Interviewer: How does a nanobody grip a surface where acidic side chains, which are costly to pull out of water, lie among hydrophobic ones? That is the problem posed by this site on a HicB family antitoxin from a type II toxin-antitoxin system of Oscillatoriophycideae.

The target is: MKNMMEYKGYFASVSYSDEDNIFYGKVEYIRSLISFEGNDVTSLRLNFQEAVDDYITMCEEKGIEPEKSFEGSFKVKTDK

The starting nanobody is: QVQLQESGGGLVQPGGSLRLSCAASGFTYSIQSGRWYRQAPGEEREFVAFILRRDGYTNYADSVKGRFTISRDNGKNTLYLQMNSLKPEDTAVYFCVARGLLSGPSWGQGTQVTVSS

Computed backbone of the complex, before any changes:
């Protein structure tokens, strides 16, 4: 996947907020909102990885299956 | 439901100090980042201060640098804004904004700070 960070099969975009003077990112190709921020690329990558790990842990605690990125798995979307 | 509650606002004389608090509840995990904004009557909201959890990076609006300090407690889920050397132009409603790892930004209701003799 070009121009995105990848971790455990999730892909995230990277952007910069001039108003807040901060880098931010969002996990793409899923319906859940997983976003993170960092003051440089290294910090942003670490926060991305932590956000994914926390998402997976939350799903385990609630007994639900983590949403998989369809870009990395080619799964058919459902409307539900 | 994520909820933020600001406190610590009030009336203070020029040159005085106030400490604002923002208690967050309903986050599954620690606050990832926190911000303070302020809005004076008839003006747009303006950025005041920002803090990241991981490395403690902070950033401030030029108008408050050296006078205001954003911080968080070591436990989690509470943001602070220490305001020193207050000026009449600091008069505004101050809003806390926090982002968790699995949620978008949440805004508090705001707390009034009035700097007047």
């Amino acid at each position: 996947m070009k121009n995105m960070m990848e971790y455990k099969g999730y892909f995230a975009s990277v952007s910069y907020s001039d108003e807040d003077n901060i880098f931010y990112g969002k996990v793409e190709y899923i319906r859940s909102l997983i976003s993170f921020e960092g003051n440089d690329v290294t910090s942003l990558r670490l926060n991305f990885q932590e956000a994914v790990d926390d998402y997976i842990t939350m799903c385990e605690e609630k007994g639900i299956e983590p949403e998989k990125s369809f870009e990395g798995s080619f799964k058919v979307k459902t409307d539900k | 439901q994520v909820q933020l509650q600001e406190s610590g606002g009030g009336l203070v004389q020029p040159g005085g100090s106030l400490r604002l608090s923002c208690a967050a509840s309903g986050f599954t995990y620690s606050i990832q980042s926190g911000r303070w904004y302020r809005q004076a009557p008839g003006e747009e909201r303006e950025f005041v201060a920002f803090i990241l959890r991981r490395d403690g990076y902070t950033n401030y609006a030029d108008s408050v640098k050296g006078r205001f300090t954003i911080s968080r407690d070591n436990g989690k889920n509470t943001l602070y804004l220490q305001m020193n050397s207050l000026k009449p132009e600091d008069t505004a409603v101050y809003f806390c904004v926090a982002r968790g790892l699995l949620s978008g930004p949440s805004w508090g209701q705001g707390t009034q700070v009035t700097v007047s003799s």

Designer: Every structure and binding effect here is computed rather than measured. Numbering runs sequentially along each chain, without an antibody scheme, and all mutations are in the nanobody.

Interviewer: What do you predict for target engagement with tryptophan in place of Arg53 and methionine in place of Leu102?

Designer: Probably no change. In CDR2, Arg53 gives up a salt bridge to target Glu50, and tryptophan finds no lasting partner. In CDR3, Leu102 rests against target Tyr55 and Met58; methionine keeps the first, reaches target Ser32 and forms a backbone hydrogen bond with target Leu33. Gains may offset losses. The starting sequence remains the working design.

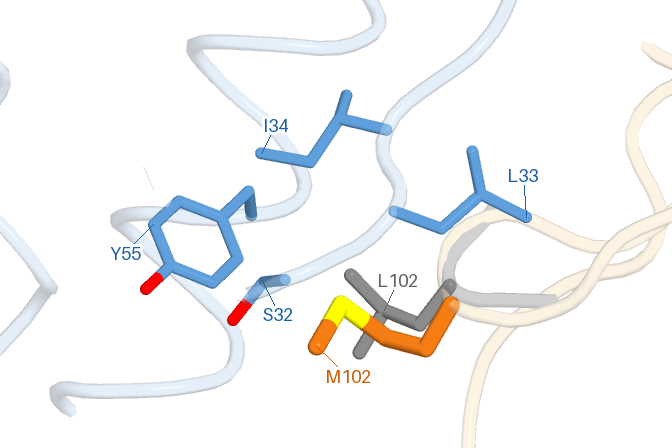
Methionine (orange) in place of Leu102 (gray) near target Ser32, Leu33 and Tyr55 (blue), with the old binder overlaid on the new pose. Each close-up shows one of several predicted models, with close polar atoms joined by dashes; the text follows the consensus of the predictions, so the two can differ.

Interviewer: Does lysine in place of Arg99, with methionine in place of Leu102, weaken or strengthen binding?

Designer: Neither; predicted binding is steady. In CDR3, lysine loses arginine's salt bridge to target Glu37 but hydrogen-bonds to both the side chain and backbone of target Ser35. Methionine covers target Tyr55 and Met58 as leucine does. These conservative mutations seem tolerated together, but neither is kept.

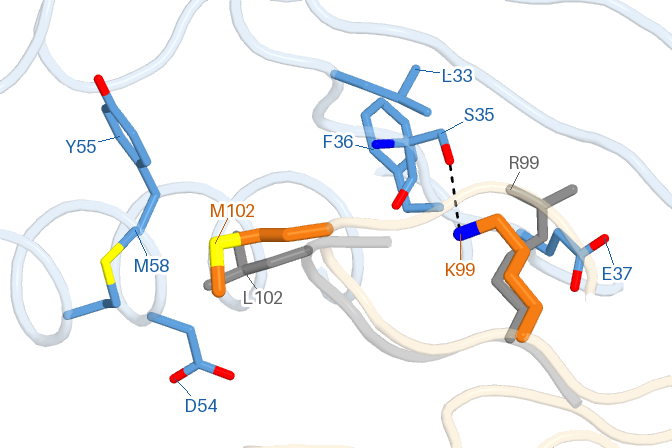
Lysine in place of Arg99 and methionine in place of Leu102, with target Ser35, Glu37, Tyr55 and Met58.

Interviewer: How would you describe the impact of lysine in place of Ser33 and phenylalanine in place of Arg53?

Designer: Negative, according to the prediction. Ser33 in CDR1 normally hydrogen-bonds to target Glu37, while Arg53 pairs with target Glu50. The variant cannot be placed reliably, so its contacts are unknown. Lysine may be too long for serine's space, despite its suitable charge.

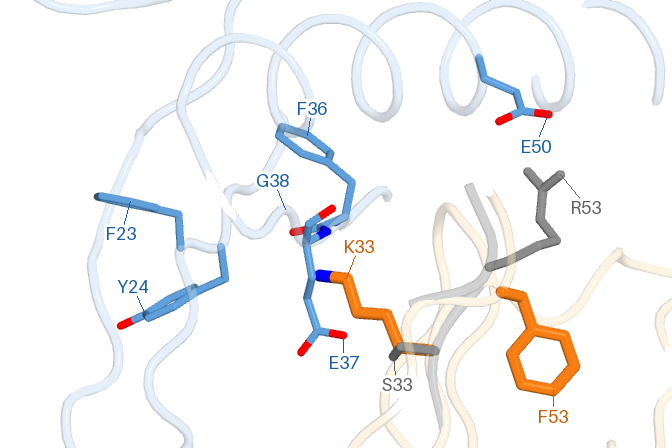
Lysine in place of Ser33 and phenylalanine in place of Arg53, overlaid on the earlier pose near target Glu37 and Glu50.

Interviewer: Does isoleucine in place of Tyr29, with threonine in place of Tyr57, strengthen or weaken the complex?

Designer: It weakens the modelled complex, leaving its arrangement uncertain. Tyr29 in CDR1 lies against target Asp54 and Met58 and hydrogen-bonds to their backbone. Tyr57 in CDR2 covers target Ile22 and Asn39. Shorter, branched side chains probably cannot match the rings' reach, though either mutation could be responsible.

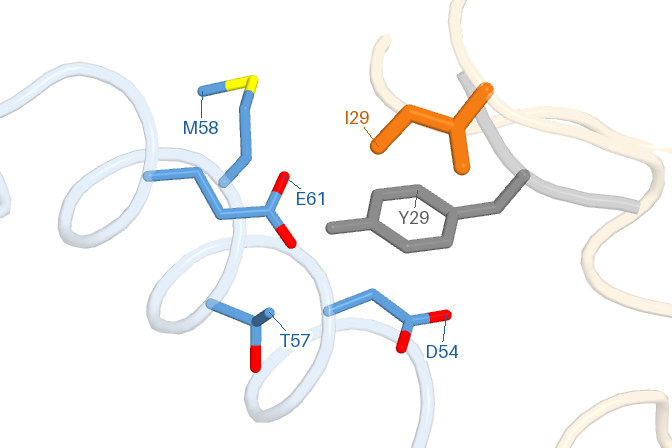
Isoleucine in place of Tyr29, near target Asp54 and Met58.

Interviewer: What happens to engagement with methionine in place of Tyr29 and proline in place of Arg99?

Designer: Weaker engagement is predicted, with no dependable structure. Methionine lacks the ring and hydroxyl that Tyr29 offers the target helix. Proline cannot reproduce arginine's bonds to target Ser35 and Glu37, and may also distort CDR3.

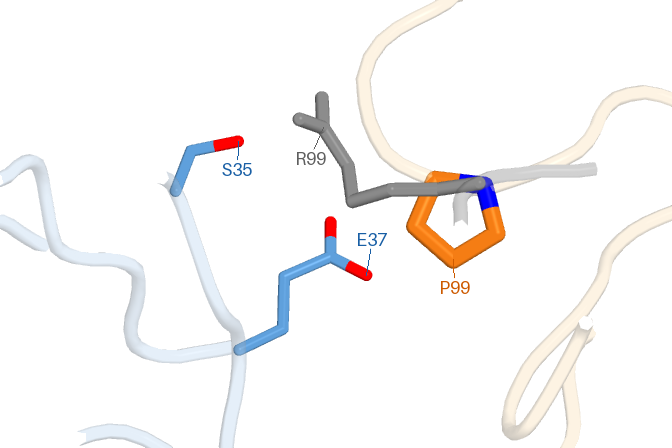
Proline in place of Arg99, overlaid on the earlier pose beside target Ser35 and Glu37.

Interviewer: Does tyrosine in place of Phe50, with serine in place of Leu102, weaken or strengthen binding?

Designer: It is expected to weaken it. Phe50 in CDR2 sits against target Ile22 and Glu37, and Leu102 against target Tyr55 and Met58. The new contacts are unresolved, but both mutations add polarity at packing positions, and serine probably leaves hydrophobic surface uncovered.

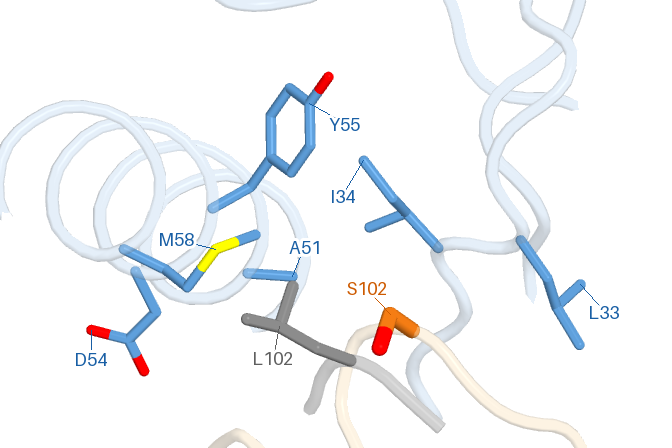
Serine in place of Leu102, near target Tyr55 and Met58.

Interviewer: What is the impact of tryptophan in place of Tyr29 and phenylalanine in place of Arg99?

Designer: Most likely negative, and the prediction settles on no clear pose. Tryptophan changes the shape presented to target Asp54 and Met58, while phenylalanine cannot pair with target Glu37. Each design lacking Tyr29 fares worse, which suggests that it matters, though none changes it alone.

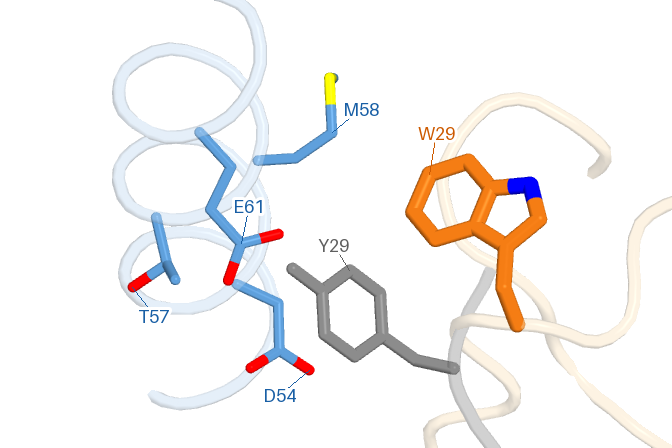
Tryptophan in place of Tyr29, near target Asp54 and Met58.

Interviewer: Does serine in place of Asn59, with glycine in place of Arg99, strengthen or weaken the complex?

Designer: It does neither in the model. Position 59 in CDR2 only grazes target Asp20 with either residue. Glycine loses arginine's bonds to target Ser35 and Glu37, while nanobody Gln32 gains a hydrogen bond to the backbone of target Asn47. Arg99 thus looks more dispensable than its contacts imply. The working design is still the starting sequence.

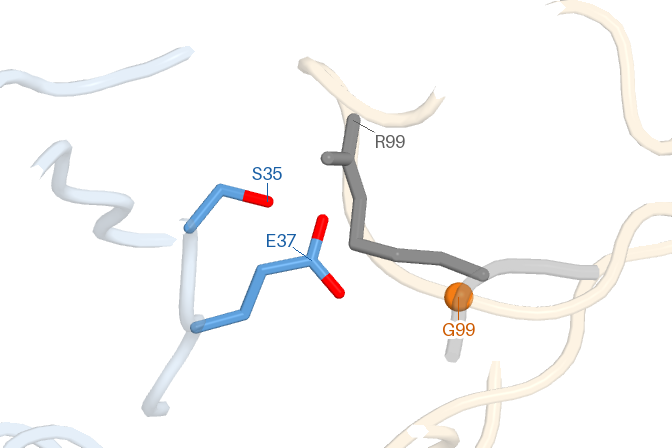
Glycine in place of Arg99, beside target Ser35 and Glu37.

Interviewer: What do you predict for phenylalanine in place of Leu102 and proline in place of Gly104?

Designer: Stronger engagement is expected. Phenylalanine keeps leucine's contacts with target Tyr55 and Met58 and adds target Asp54. Proline settles against target Leu33, which glycine hardly reaches. A broader hydrophobic face and a stiffer CDR3 could both contribute. Both mutations enter the working design.

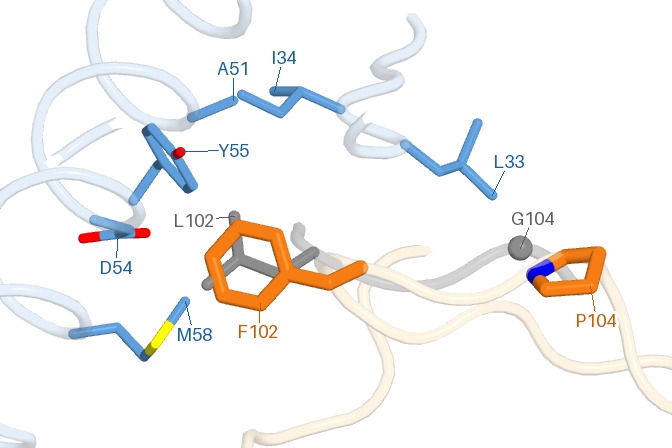
Phenylalanine in place of Leu102 and proline in place of Gly104, with target Leu33, Asp54, Tyr55 and Met58.

Interviewer: Does proline in place of Asp55, with serine in place of Leu101, weaken or strengthen binding?

Designer: It strengthens predicted binding. In CDR2, proline gives up aspartate's hydrogen bond to target Ser43, but removes a negative charge near an acidic surface. In CDR3, leucine's contact with target Asp54 gives way to a backbone-to-backbone hydrogen bond with target Ser35, on a strand. Either reduced repulsion or that pairing might explain the gain. Both mutations are carried forward.

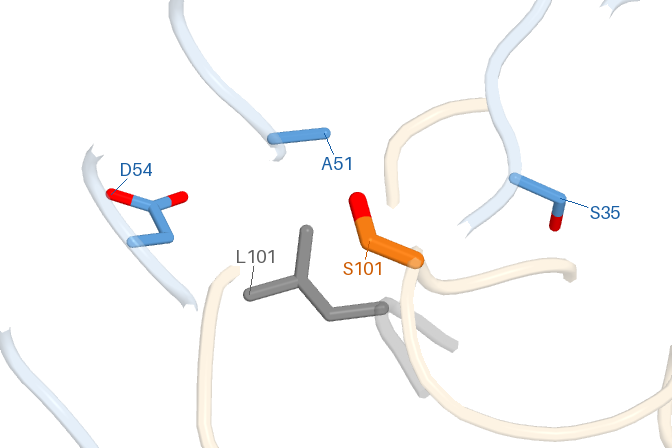
Serine in place of Leu101, near target Ser35, Ala51 and Asp54.

Interviewer: How would you describe the impact of tyrosine in place of Asn59 and leucine in place of Phe102?

Designer: Strongly negative, as computed. Phe102 now spans target Ile34, Asp54, Tyr55 and Met58, and leucine holds only the last two. Tyrosine reaches target Asn39, whereas asparagine merely brushes target Asp20 and Asn21. Nanobody Leu52 also loses target Glu37, Gly38 and Asn39, so the damage may involve both loops.

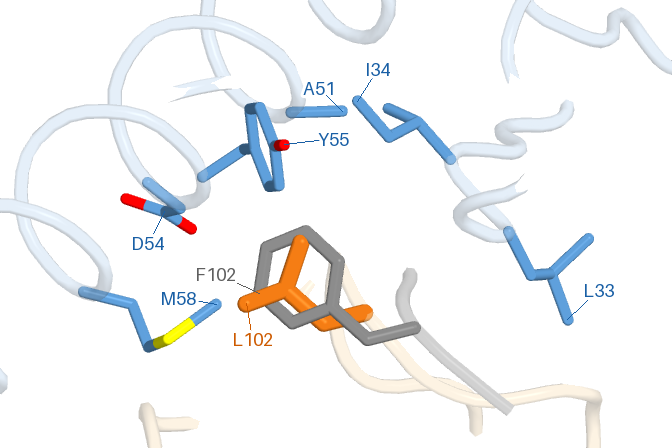
Leucine in place of Phe102, with target Ile34, Asp54, Tyr55 and Met58.

Interviewer: Does tyrosine in place of Asn59, with tryptophan in place of Phe102, strengthen or weaken the complex?

Designer: It greatly weakens the modelled complex. Tyrosine now lies against target Asp20 and Asn21, while tryptophan retains only target Met58 of phenylalanine's partners. The larger ring may fit poorly, but Tyr59 is shared with the previous design and could also be at fault.

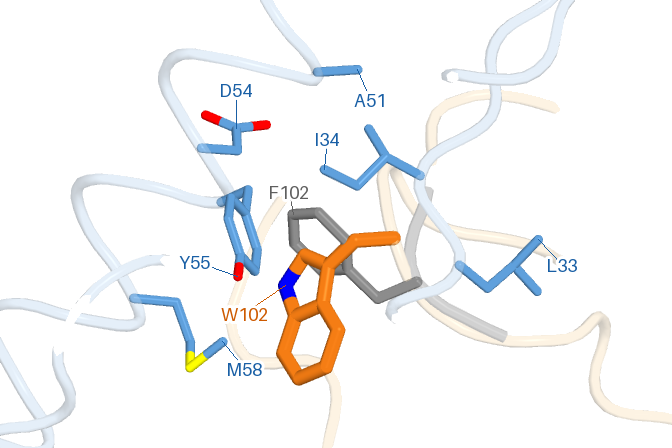
Tryptophan in place of Phe102, with target Ile34, Tyr55 and Met58.

Interviewer: What follows for engagement with arginine in place of Ser101 and tyrosine in place of Phe102?

Designer: It is predicted to be weaker. Arginine keeps the backbone bond to target Ser35 and adds salt bridges to target Glu50 and Asp54. Tyrosine hydrogen-bonds to the backbone of target Ala51 and Tyr55, but loses phenylalanine's packing against target Asp54 and Met58. The contacts alone do not explain the decline; burying polar groups may cost more than the new bonds repay.

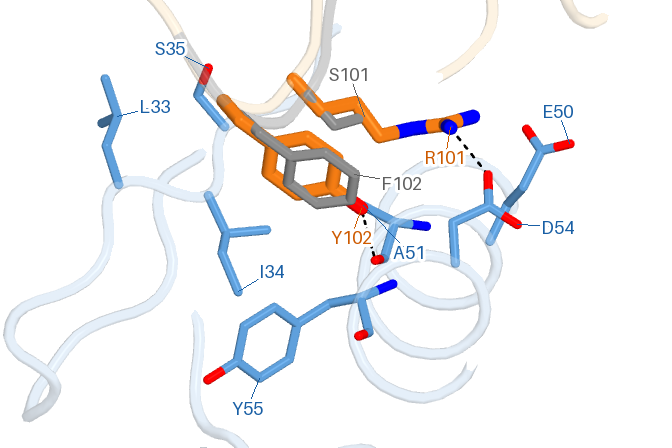
Arginine in place of Ser101 and tyrosine in place of Phe102, with target Ser35, Glu50, Asp54 and Tyr55.

Interviewer: Does serine in place of Pro55, with arginine in place of Tyr57, weaken or strengthen binding?

Designer: It sharply weakens predicted binding. Position 55 makes little contact either way. Arginine trades tyrosine's packing against target Ile22 and Asn39 for a salt bridge to target Asp40 and a hydrogen bond to target Ser43. Nanobody Leu52 and Arg54 lose contacts too, suggesting that CDR2 sits less well. The working design stays as it is.

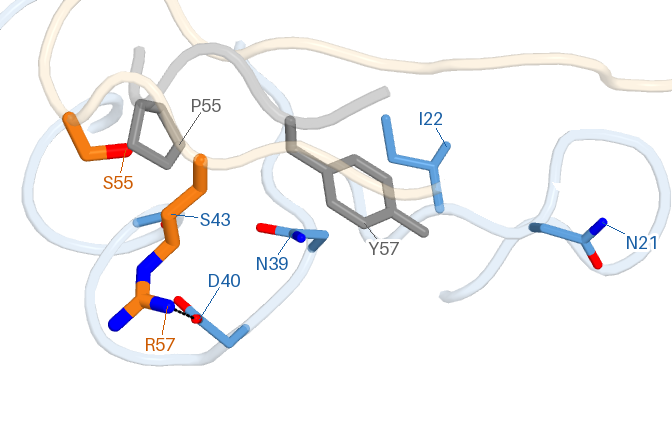
Serine in place of Pro55 and arginine in place of Tyr57, with target Ile22, Asn39, Asp40 and Ser43.

Interviewer: What is the impact of proline in place of Ile31 and tyrosine in place of Ser101?

Designer: Positive, by the prediction. Tyrosine preserves serine's backbone bond to target Ser35, lies against target Phe36, Glu50 and Ala51, and hydrogen-bonds to that glutamate. Its ring and hydroxyl seem suited to this mixed patch. Position 31 in CDR1 has no stable target contact before or after, though proline may help shape the loop. Both mutations join the working design.

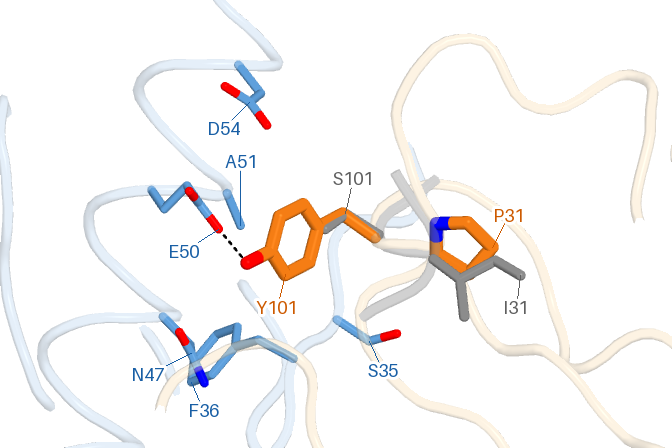
Proline in place of Ile31 and tyrosine in place of Ser101, with target Ser35, Phe36, Glu50 and Ala51.

Interviewer: Does methionine in place of Gln32, with lysine in place of Phe50, strengthen or weaken the complex?

Designer: It weakens the modelled complex severely, and no trustworthy pose emerges. Gln32 in CDR1 touches target Phe36 and hydrogen-bonds to the backbone of target Ser35 and Glu37, using an amide that methionine lacks. Lysine puts a charge where Phe50 meets the target's hydrophobic Ile22. Either could be costly, and neither is kept.

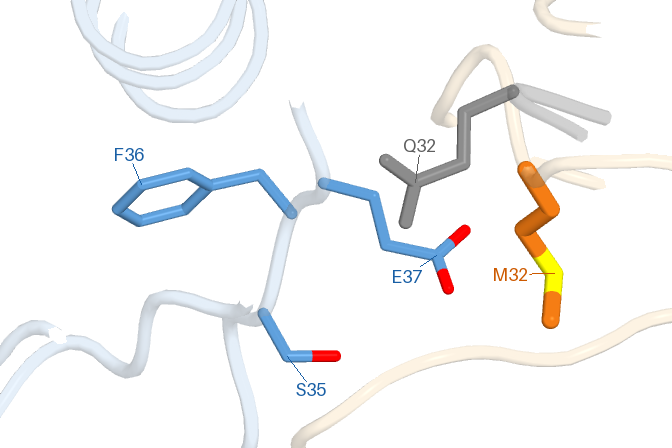
Methionine in place of Gln32, overlaid on the earlier pose beside target Ser35, Phe36 and Glu37.

Interviewer: Which design comes out best overall?

Designer: The one carrying Pro31, Pro55, Tyr101, Phe102 and Pro104. It is predicted to bind far better than the start, with a confidently modelled interface.

Its sequence is: QVQLQESGGGLVQPGGSLRLSCAASGFTYSPQSGRWYRQAPGEEREFVAFILRRPGYTNYADSVKGRFTISRDNGKNTLYLQMNSLKPEDTAVYFCVARGYFSPPSWGQGTQVTVSS

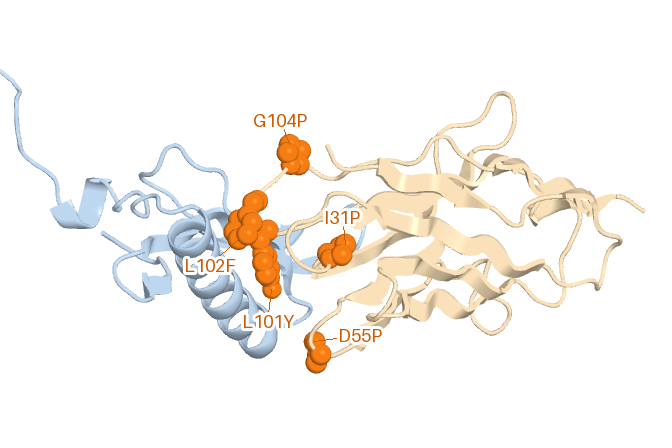
The whole final complex, with the target pale blue, the binder pale orange and side chains that differ from the start as orange spheres.

Interviewer: So what does this target want from a binder?

Designer: The predictions favor a CDR3 that pairs its backbone with target Ser35 and lays rings against the target's strand and helix. That means tyrosine at 101 for packing and a hydrogen bond, phenylalanine at 102 for the hydrophobic patch, and proline at 104 against target Leu33. Prolines at 31 and 55 accompany gains, though their own contributions are unknown.

They also favor keeping the nanobody's aromatic Tyr29, Phe50 and Tyr57, its hydrophobic Leu52, and its hydrogen-bonding Gln32 and Ser33. Its arginines at 35, 53, 54 and 99 meet target Asp20, Glu37 and Glu50, although those at 53 and 99 can be replaced in some combinations.

Avoid trading aromatic packing for charge, or making position 102 more polar or bulkier than phenylalanine, and be wary of tyrosine at 59. These are inferences from paired mutations, but even on this acidic surface, extra salt bridges do not guarantee better predicted binding.